# Mutating a nanobody against a Wildermuthbacteria four-helix bundle

The target is a four-helix bundle protein from Candidatus Wildermuthbacteria, or possibly one domain of it. The site lies mostly on helices, where charged and nonpolar side chains mix, and takes in the chain's amino terminus.

Target sequence: MNLNRWKTFTKSQQLLMIGSEIMRANVWQRKDDEKFLGALERGMHLIKLCQLDEKWQNAKAMLAGLQEEFQKFSTKSRVDDTSVLYRAL

Starting nanobody (VHH): QVQLVESGGGLVRTGGSLRLSCAASGSSLRSYRIKWYRQAPGLQREWIATIYLIGGTQYASSVEGRFTGSRENEETVYLYLNNLEPEDTAVYYCEVTSLATLESYWGQGTQVTVSS

Backbone model:
Amino acid sequence: MNLNRWKTFTKSQQLLMIGSEIMRANVWQRKDDEKFLGALERGMHLIKLCQLDEKWQNAKAMLAGLQEEFQKFSTKSRVDDTSVLYRAL
Amino acid sequence: QVQLVESGGGLVRTGGSLRLSCAASGSSLRSYRIKWYRQAPGLQREWIATIYLIGGTQYASSVEGRFTGSRENEETVYLYLNNLEPEDTAVYYCEVTSLATLESYWGQGTQVTVSS
Repeated sequence: MNLNRWKTFTKSQQLLMIGSEIMRANVWQRKDDEKFLGALERGMHLIKLCQLDEKWQNAKAMLAGLQEEFQKFSTKSRVDDTSVLYRAL
Repeated sequence: QVQLVESGGGLVRTGGSLRLSCAASGSSLRSYRIKWYRQAPGLQREWIATIYLIGGTQYASSVEGRFTGSRENEETVYLYLNNLEPEDTAVYYCEVTSLATLESYWGQGTQVTVSS
């Protein structure tokens, strides 16, 4: 997903796509590490694209916090249920 | 486009350590997945490590517990090789894959030689 294509989606569509990667991470957590990390990686990429999209100019702190939580799950410094990431959306 | 240079290889004795680096010239690797491969003489290239965009890592069973990949800045990724064995003798390559384009780029490789 490149930035130019990402900008063509609405904020609601962008949130659904991030949420889908969180759901995939939740399914694979402690079951398949490659699929788990792959989902978090794709979700992180979309979060970084949101940080470059003007539609999110008033949500920078939320996006930075969400990025930080994704990193904690990926390095396993946080091991609780990844469904908590939905609450940040 | 990304220009990559691997470095840090050399001759080391069994039980020794090395730090390999994969550096992007004038480019950020923030949005890139990093993989490390090695190729011993007469063998096929072998995947040994993945360093995900977000810092998670996976290793081949042959190197797990001995090798550690990390991102220490936006332009350079490292692979720490510990408790080296003669079977680790190979040319080591990094591959970077853009999550935006899905295009991959390779370095030229760095030689690691482990003497008994």

All structures and outcomes here are computed by a predictive model, and none is measured at the bench. Each mutant is made from, and compared with, the best design so far, called the template. Mutations are always in the nanobody, which is numbered sequentially, without an antibody scheme. The starting design is the first template, and it has no reliably predicted position on the target.

## Tyr52Leu

Tyr52Leu, in CDR2, lowers predicted affinity. An aromatic ring gives way to a smaller aliphatic side chain, but neither version docks convincingly, so no contact explains the difference.

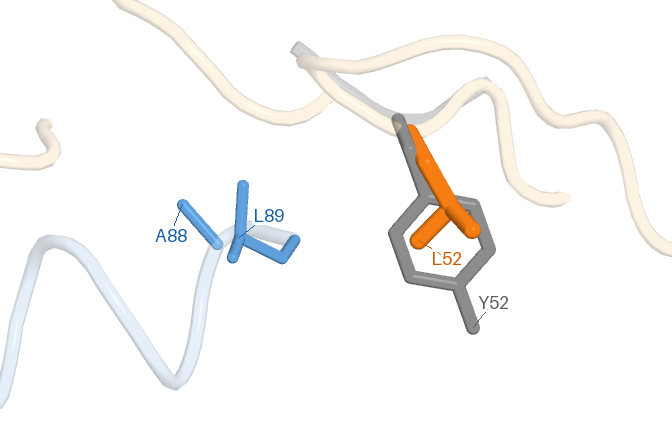
Tyr52Leu near target Ala88 and Leu89, with the earlier binder laid onto the new pose, the old side chain gray, the new one orange and target residues blue. Only one of the repeated predictions is pictured each time, with dashes for its possible hydrogen bonds; only those that persist from model to model count as bonds in the text.

## Gly56Ser

With Gly56Ser, predicted binding is reduced. Serine makes this part of CDR2 less flexible, though the placement is too uncertain, before and after, to assign a cause.

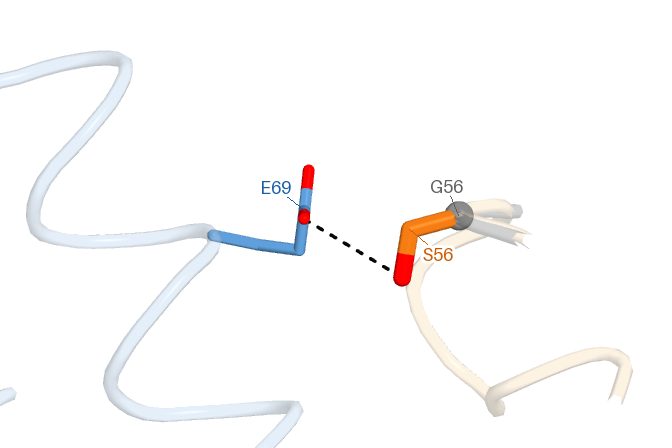
Gly56Ser near target Glu69, with the earlier binder laid onto the new pose.

## Ser31Asp

Ser31Asp is predicted to stabilize the complex. The nanobody now takes up a defined pose, in which Asp31 of CDR1 forms a salt bridge with target Lys48. A charge pair that serine cannot make plausibly anchors the loop. This mutant becomes the template.

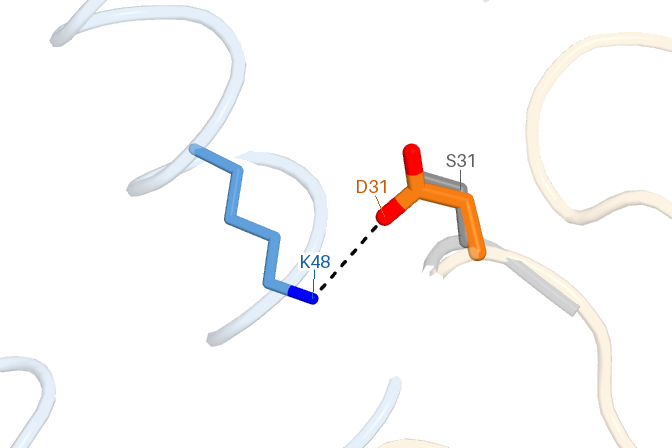
Ser31Asp with target Lys48.

## Asp31Glu/Arg33Tyr

Predicted affinity falls sharply with Asp31Glu/Arg33Tyr. In the template, Asp31 pairs with target Lys48, while Arg33, also in CDR1, lies against target Glu41 and forms a salt bridge with it. Glutamate keeps its charge at a longer reach, whereas tyrosine has none to offer. The pose becomes uncertain, and either mutation could be responsible.

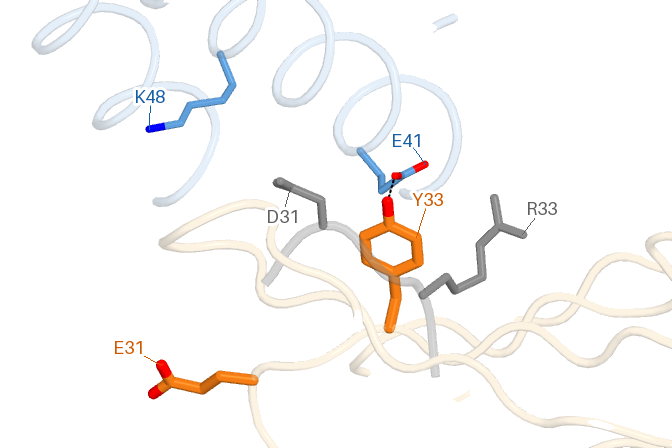
Asp31Glu/Arg33Tyr with target Glu41 and Lys48.

## Arg33Tyr/Leu99Lys

Arg33Tyr/Leu99Lys is predicted to destabilize the complex greatly. Besides removing the arginine's charge, it replaces a CDR3 leucine that rests on target Glu41 and His45 and hydrogen-bonds, backbone to backbone, with target Met1. No clear pose survives, so the new lysine does not appear to stand in for the lost positive charge. The two effects cannot be separated.

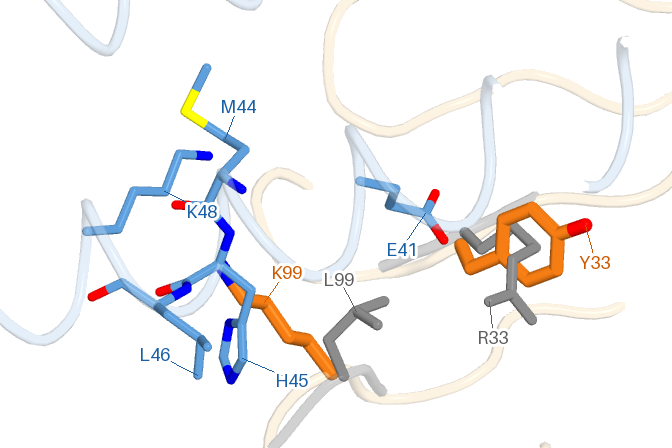
Arg33Tyr/Leu99Lys laid onto the template's pose, near target Glu41, Met44, His45 and Lys48.

## Gly55Asp

Predicted binding is much reduced by Gly55Asp, and the model can no longer place the nanobody. Gly55 only grazes target Thr75, so lost contact explains little. The CDR2 turn may need glycine's flexibility, or may lack room for a charged side chain.

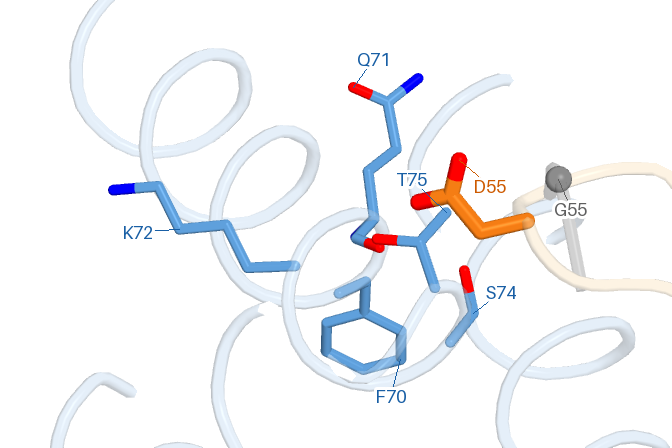
Gly55Asp laid onto the template's pose, near target Gln71, Ser74 and Thr75.

## Arg30Asn/Ala100Gly

Arg30Asn/Ala100Gly brings a steep fall in predicted affinity. Arg30 of CDR1 sits close to the like charge of target Lys48, so neutralizing it should, if anything, help. Ala100 of CDR3 touches target Asn2 and shares a backbone hydrogen bond with target Met1. Glycine may loosen that segment enough to unsettle the pose, as happens here, but it is not tested alone.

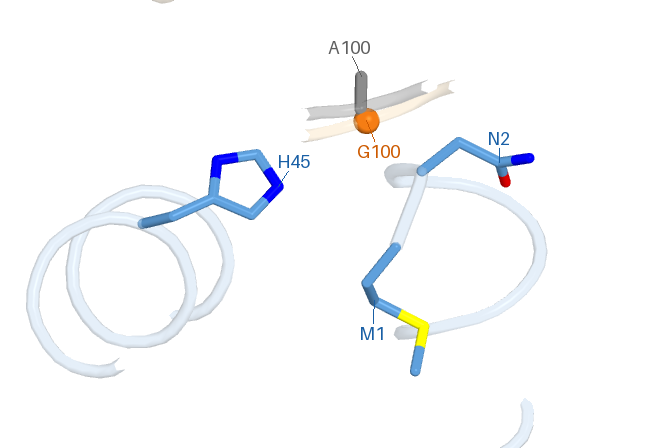
Arg30Asn/Ala100Gly, viewed at position 100 with target Met1, Asn2 and His45.

## Tyr52Trp

Tyr52Trp is predicted to destabilize the complex severely. The template's tyrosine lies across target Leu37 and Glu41, while the mutant has no dependable pose. The larger indole probably fits poorly against this helix.

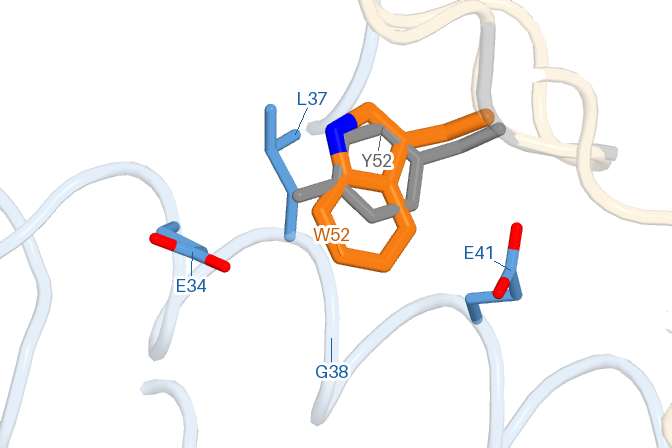
Tyr52Trp with target Glu34, Leu37, Gly38 and Glu41.

## Leu53Gly

Predicted binding is essentially unchanged by Leu53Gly. The leucine's packing against target Glu41 goes, but the backbone hydrogen bond to that residue stays. This CDR2 position seems to work mainly through its main chain. The template keeps Leu53.

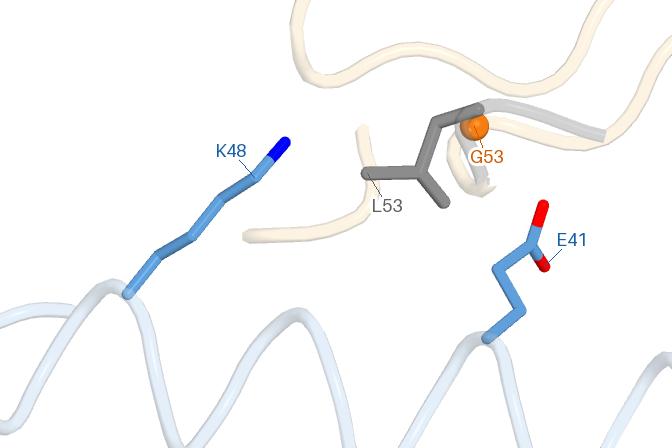
Leu53Gly with target Glu41 and Lys48.

## Gln58Asn

Gln58Asn leaves predicted affinity about level. Glutamine in CDR2 leans on target Glu34, which the shorter asparagine only brushes, suggesting that this contact contributes little. The mutation is not carried forward.

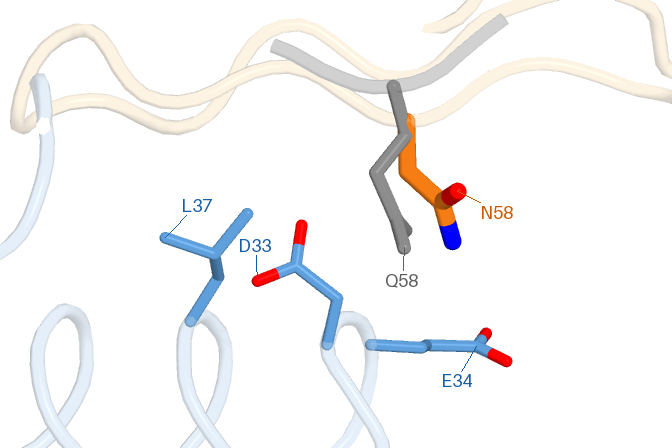
Gln58Asn with target Asp33, Glu34 and Leu37.

## Leu99Thr/Ala100Ile

With Leu99Thr/Ala100Ile, predicted binding is greatly reduced. Both original residues hydrogen-bond to the backbone of target Met1, and both replacements branch at the beta carbon. That could crowd the backbone pairing, while threonine also offers less surface to target Glu41 and His45. The mutant's placement is too doubtful to tell.

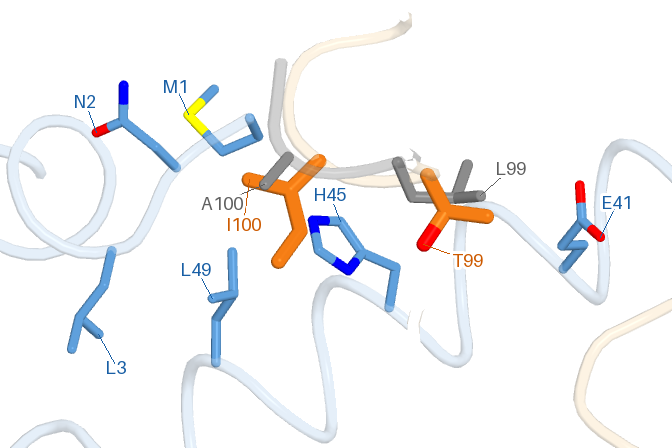
Leu99Thr/Ala100Ile laid onto the template's pose, near target Met1, Asn2, Glu41 and His45.

## Ile54Asn/Ala100Tyr

Predicted affinity drops heavily for Ile54Asn/Ala100Tyr. Ile54 of CDR2 sits in a largely nonpolar patch of target Leu40, Met44, Phe70, Gln71 and Ser74, with a backbone hydrogen bond to the serine. A polar amide is a poor match there, and tyrosine adds bulk beside target Asn2. Either might explain why no firm pose emerges.

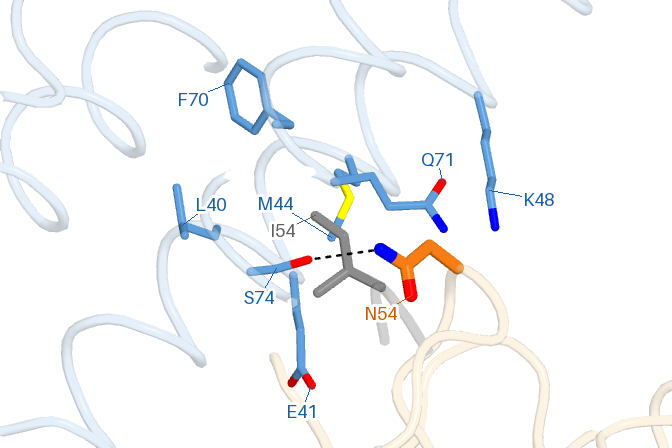
Ile54Asn/Ala100Tyr, viewed at position 54 with target Leu40, Met44, Phe70, Gln71 and Ser74.

## Asp31Phe/Gly56Leu

Asp31Phe/Gly56Leu is predicted to weaken the complex substantially. Phenylalanine cannot form the salt bridge with target Lys48, and leucine adds a side chain where Gly56 just skims target Leu37 and Ser74. The docking becomes ambiguous, with the cause unresolved between the two.

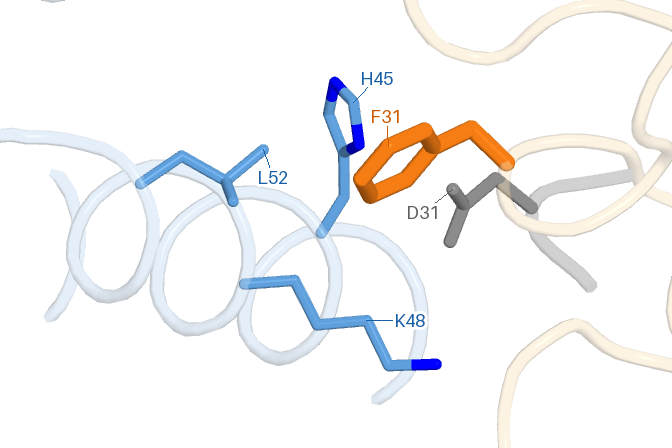
Asp31Phe/Gly56Leu, viewed at position 31 with target His45, Lys48 and Leu52.

## Arg30Asp/Leu53Ala

Predicted affinity rises sharply with Arg30Asp/Leu53Ala. Asp30 makes only glancing contact with target Lys48, but it puts a negative charge where a repelling positive one stood. Ala53 keeps both the packing and the backbone hydrogen bond to target Glu41. Relief of repulsion is a plausible reason, although neither mutation is isolated. Both enter the template.

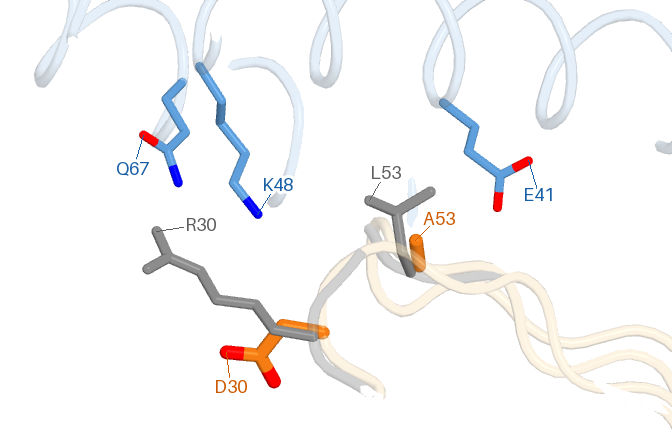
Arg30Asp/Leu53Ala with target Glu41, Lys48 and Gln67.

## Asp31Ala

Asp31Ala reduces predicted binding drastically. It removes the salt bridge with target Lys48, and the pose is no longer well defined even with Asp30 next door. Position 31 appears to need a side chain that can engage this helix.

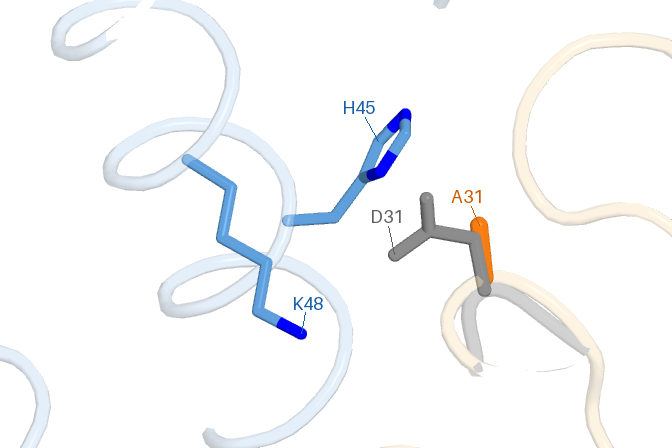
Asp31Ala with target His45 and Lys48.

## Ala100Phe

Ala100Phe is predicted to destabilize the complex strongly. Alanine fits against target Asn2 while its backbone bonds to target Met1, and with phenylalanine no trustworthy arrangement is found. The ring may be too large to let the backbones meet, which would also fit the earlier isoleucine and tyrosine mutants.

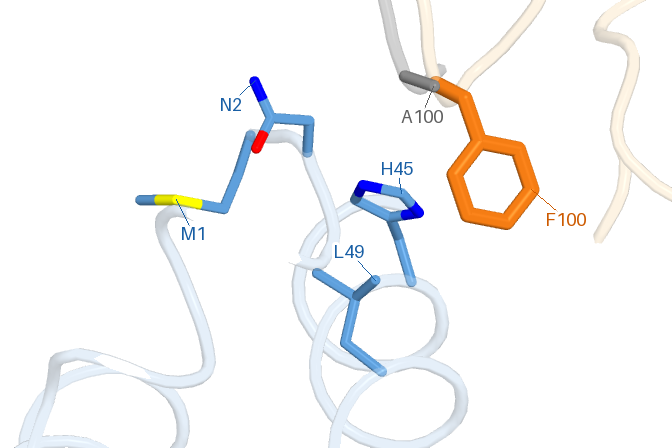
Ala100Phe with target Met1, Asn2, His45 and Leu49.

## Leu99Phe

For Leu99Phe, predicted affinity falls a long way. The side chain stays nonpolar, yet the nanobody loses its settled position. The space against target Glu41 and His45 seems to suit leucine's shape better than a flat, rigid ring.

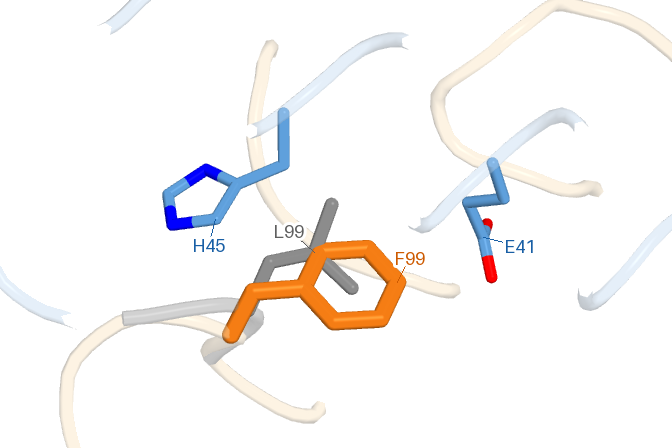
Leu99Phe with target Glu41 and His45.

## Ile54Val

Predicted binding is greatly improved by Ile54Val. One carbon smaller, valine gives up contact with target Gln71 but still packs against target Leu40, Glu41, Met44, Phe70 and Ser74, and keeps the backbone hydrogen bond to the serine. Nanobody Gly56 gains its own backbone hydrogen bond to target Ser74, suggesting that the smaller residue lets CDR2 seat more closely. Val54 joins the template.

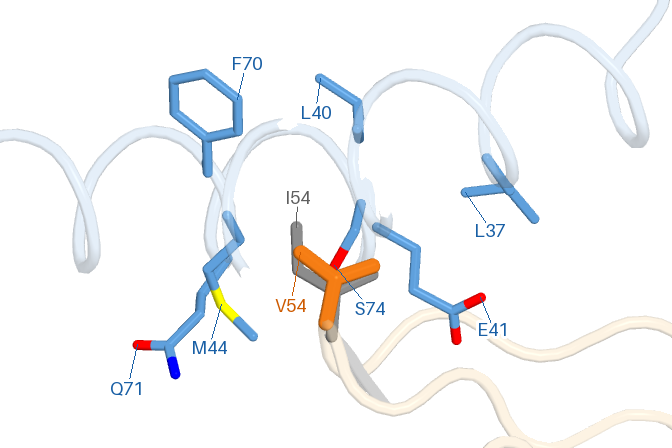
Ile54Val with target Leu40, Glu41, Met44, Phe70, Gln71 and Ser74.

## Asp31Gln

Asp31Gln makes little difference to predicted affinity. Glutamine loses the salt bridge but hydrogen-bonds to target His45 and packs against it and target Lys48, while nanobody Asp30 takes over the charge pairing with that lysine. Nanobody Arg33 also comes near the like charge of target Arg42. These gains and losses may cancel, and the template keeps Asp31.

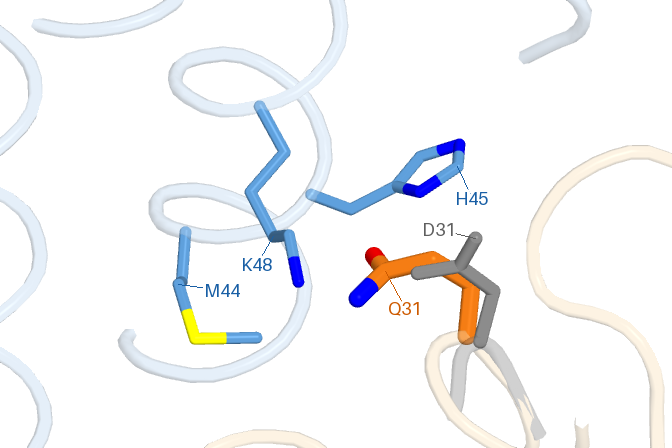
Asp31Gln with target Met44, His45 and Lys48.

## The resulting design

The best design is the Ile54Val mutant, which carries Arg30Asp/Ser31Asp/Leu53Ala/Ile54Val relative to the start. Its predicted binding is far better than the starting design's, and its interface is modelled with confidence.

Final sequence: QVQLVESGGGLVRTGGSLRLSCAASGSSLDDYRIKWYRQAPGLQREWIATIYAVGGTQYASSVEGRFTGSRENEETVYLYLNNLEPEDTAVYYCEVTSLATLESYWGQGTQVTVSS

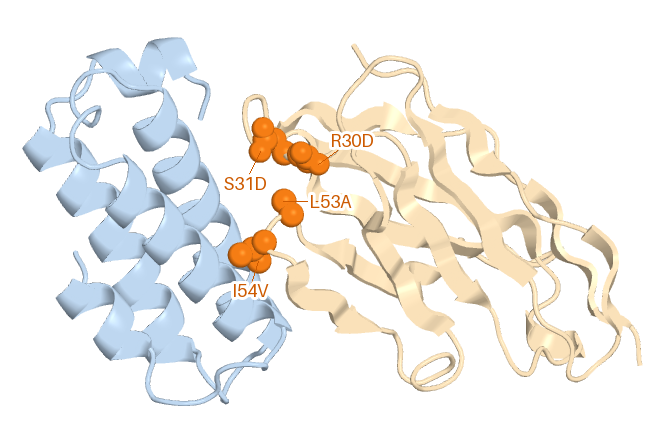
The whole final complex, with the target pale blue, the nanobody pale orange and the side chains that differ from the start as orange spheres.

## What this target wants from a binder

In CDR1, the predictions favor an acid that reaches target Lys48. Asp31 supplies it, and glutamine serves about equally with Asp30 alongside to form the salt bridge. Alanine at 31 is disfavored, and so, probably, is a positive charge at 30. Arg33 pairs with target Glu41 and looks worth keeping, though it is only replaced in double mutants.

In CDR2, they favor a compact nonpolar residue at 54, valine over isoleucine, against target Leu40, Met44 and Phe70. Tyr52 covers target Leu37 and Glu41, where tryptophan does poorly. Position 53 can be small because its backbone bonds to target Glu41, and 58 tolerates a shorter amide. The glycines at 55 and 56 are best retained, with the backbones of 54 and 56 bonding to target Ser74.

In CDR3, they favor Leu99 against target Glu41 and His45, followed by Ala100, with the main chain hydrogen-bonded to target Met1 and Asn2. Every mutant altering either position has much lower predicted affinity, and phenylalanine alone is enough at each. Throughout the interface, the predictions favor matched charges and close backbone contact over added bulk.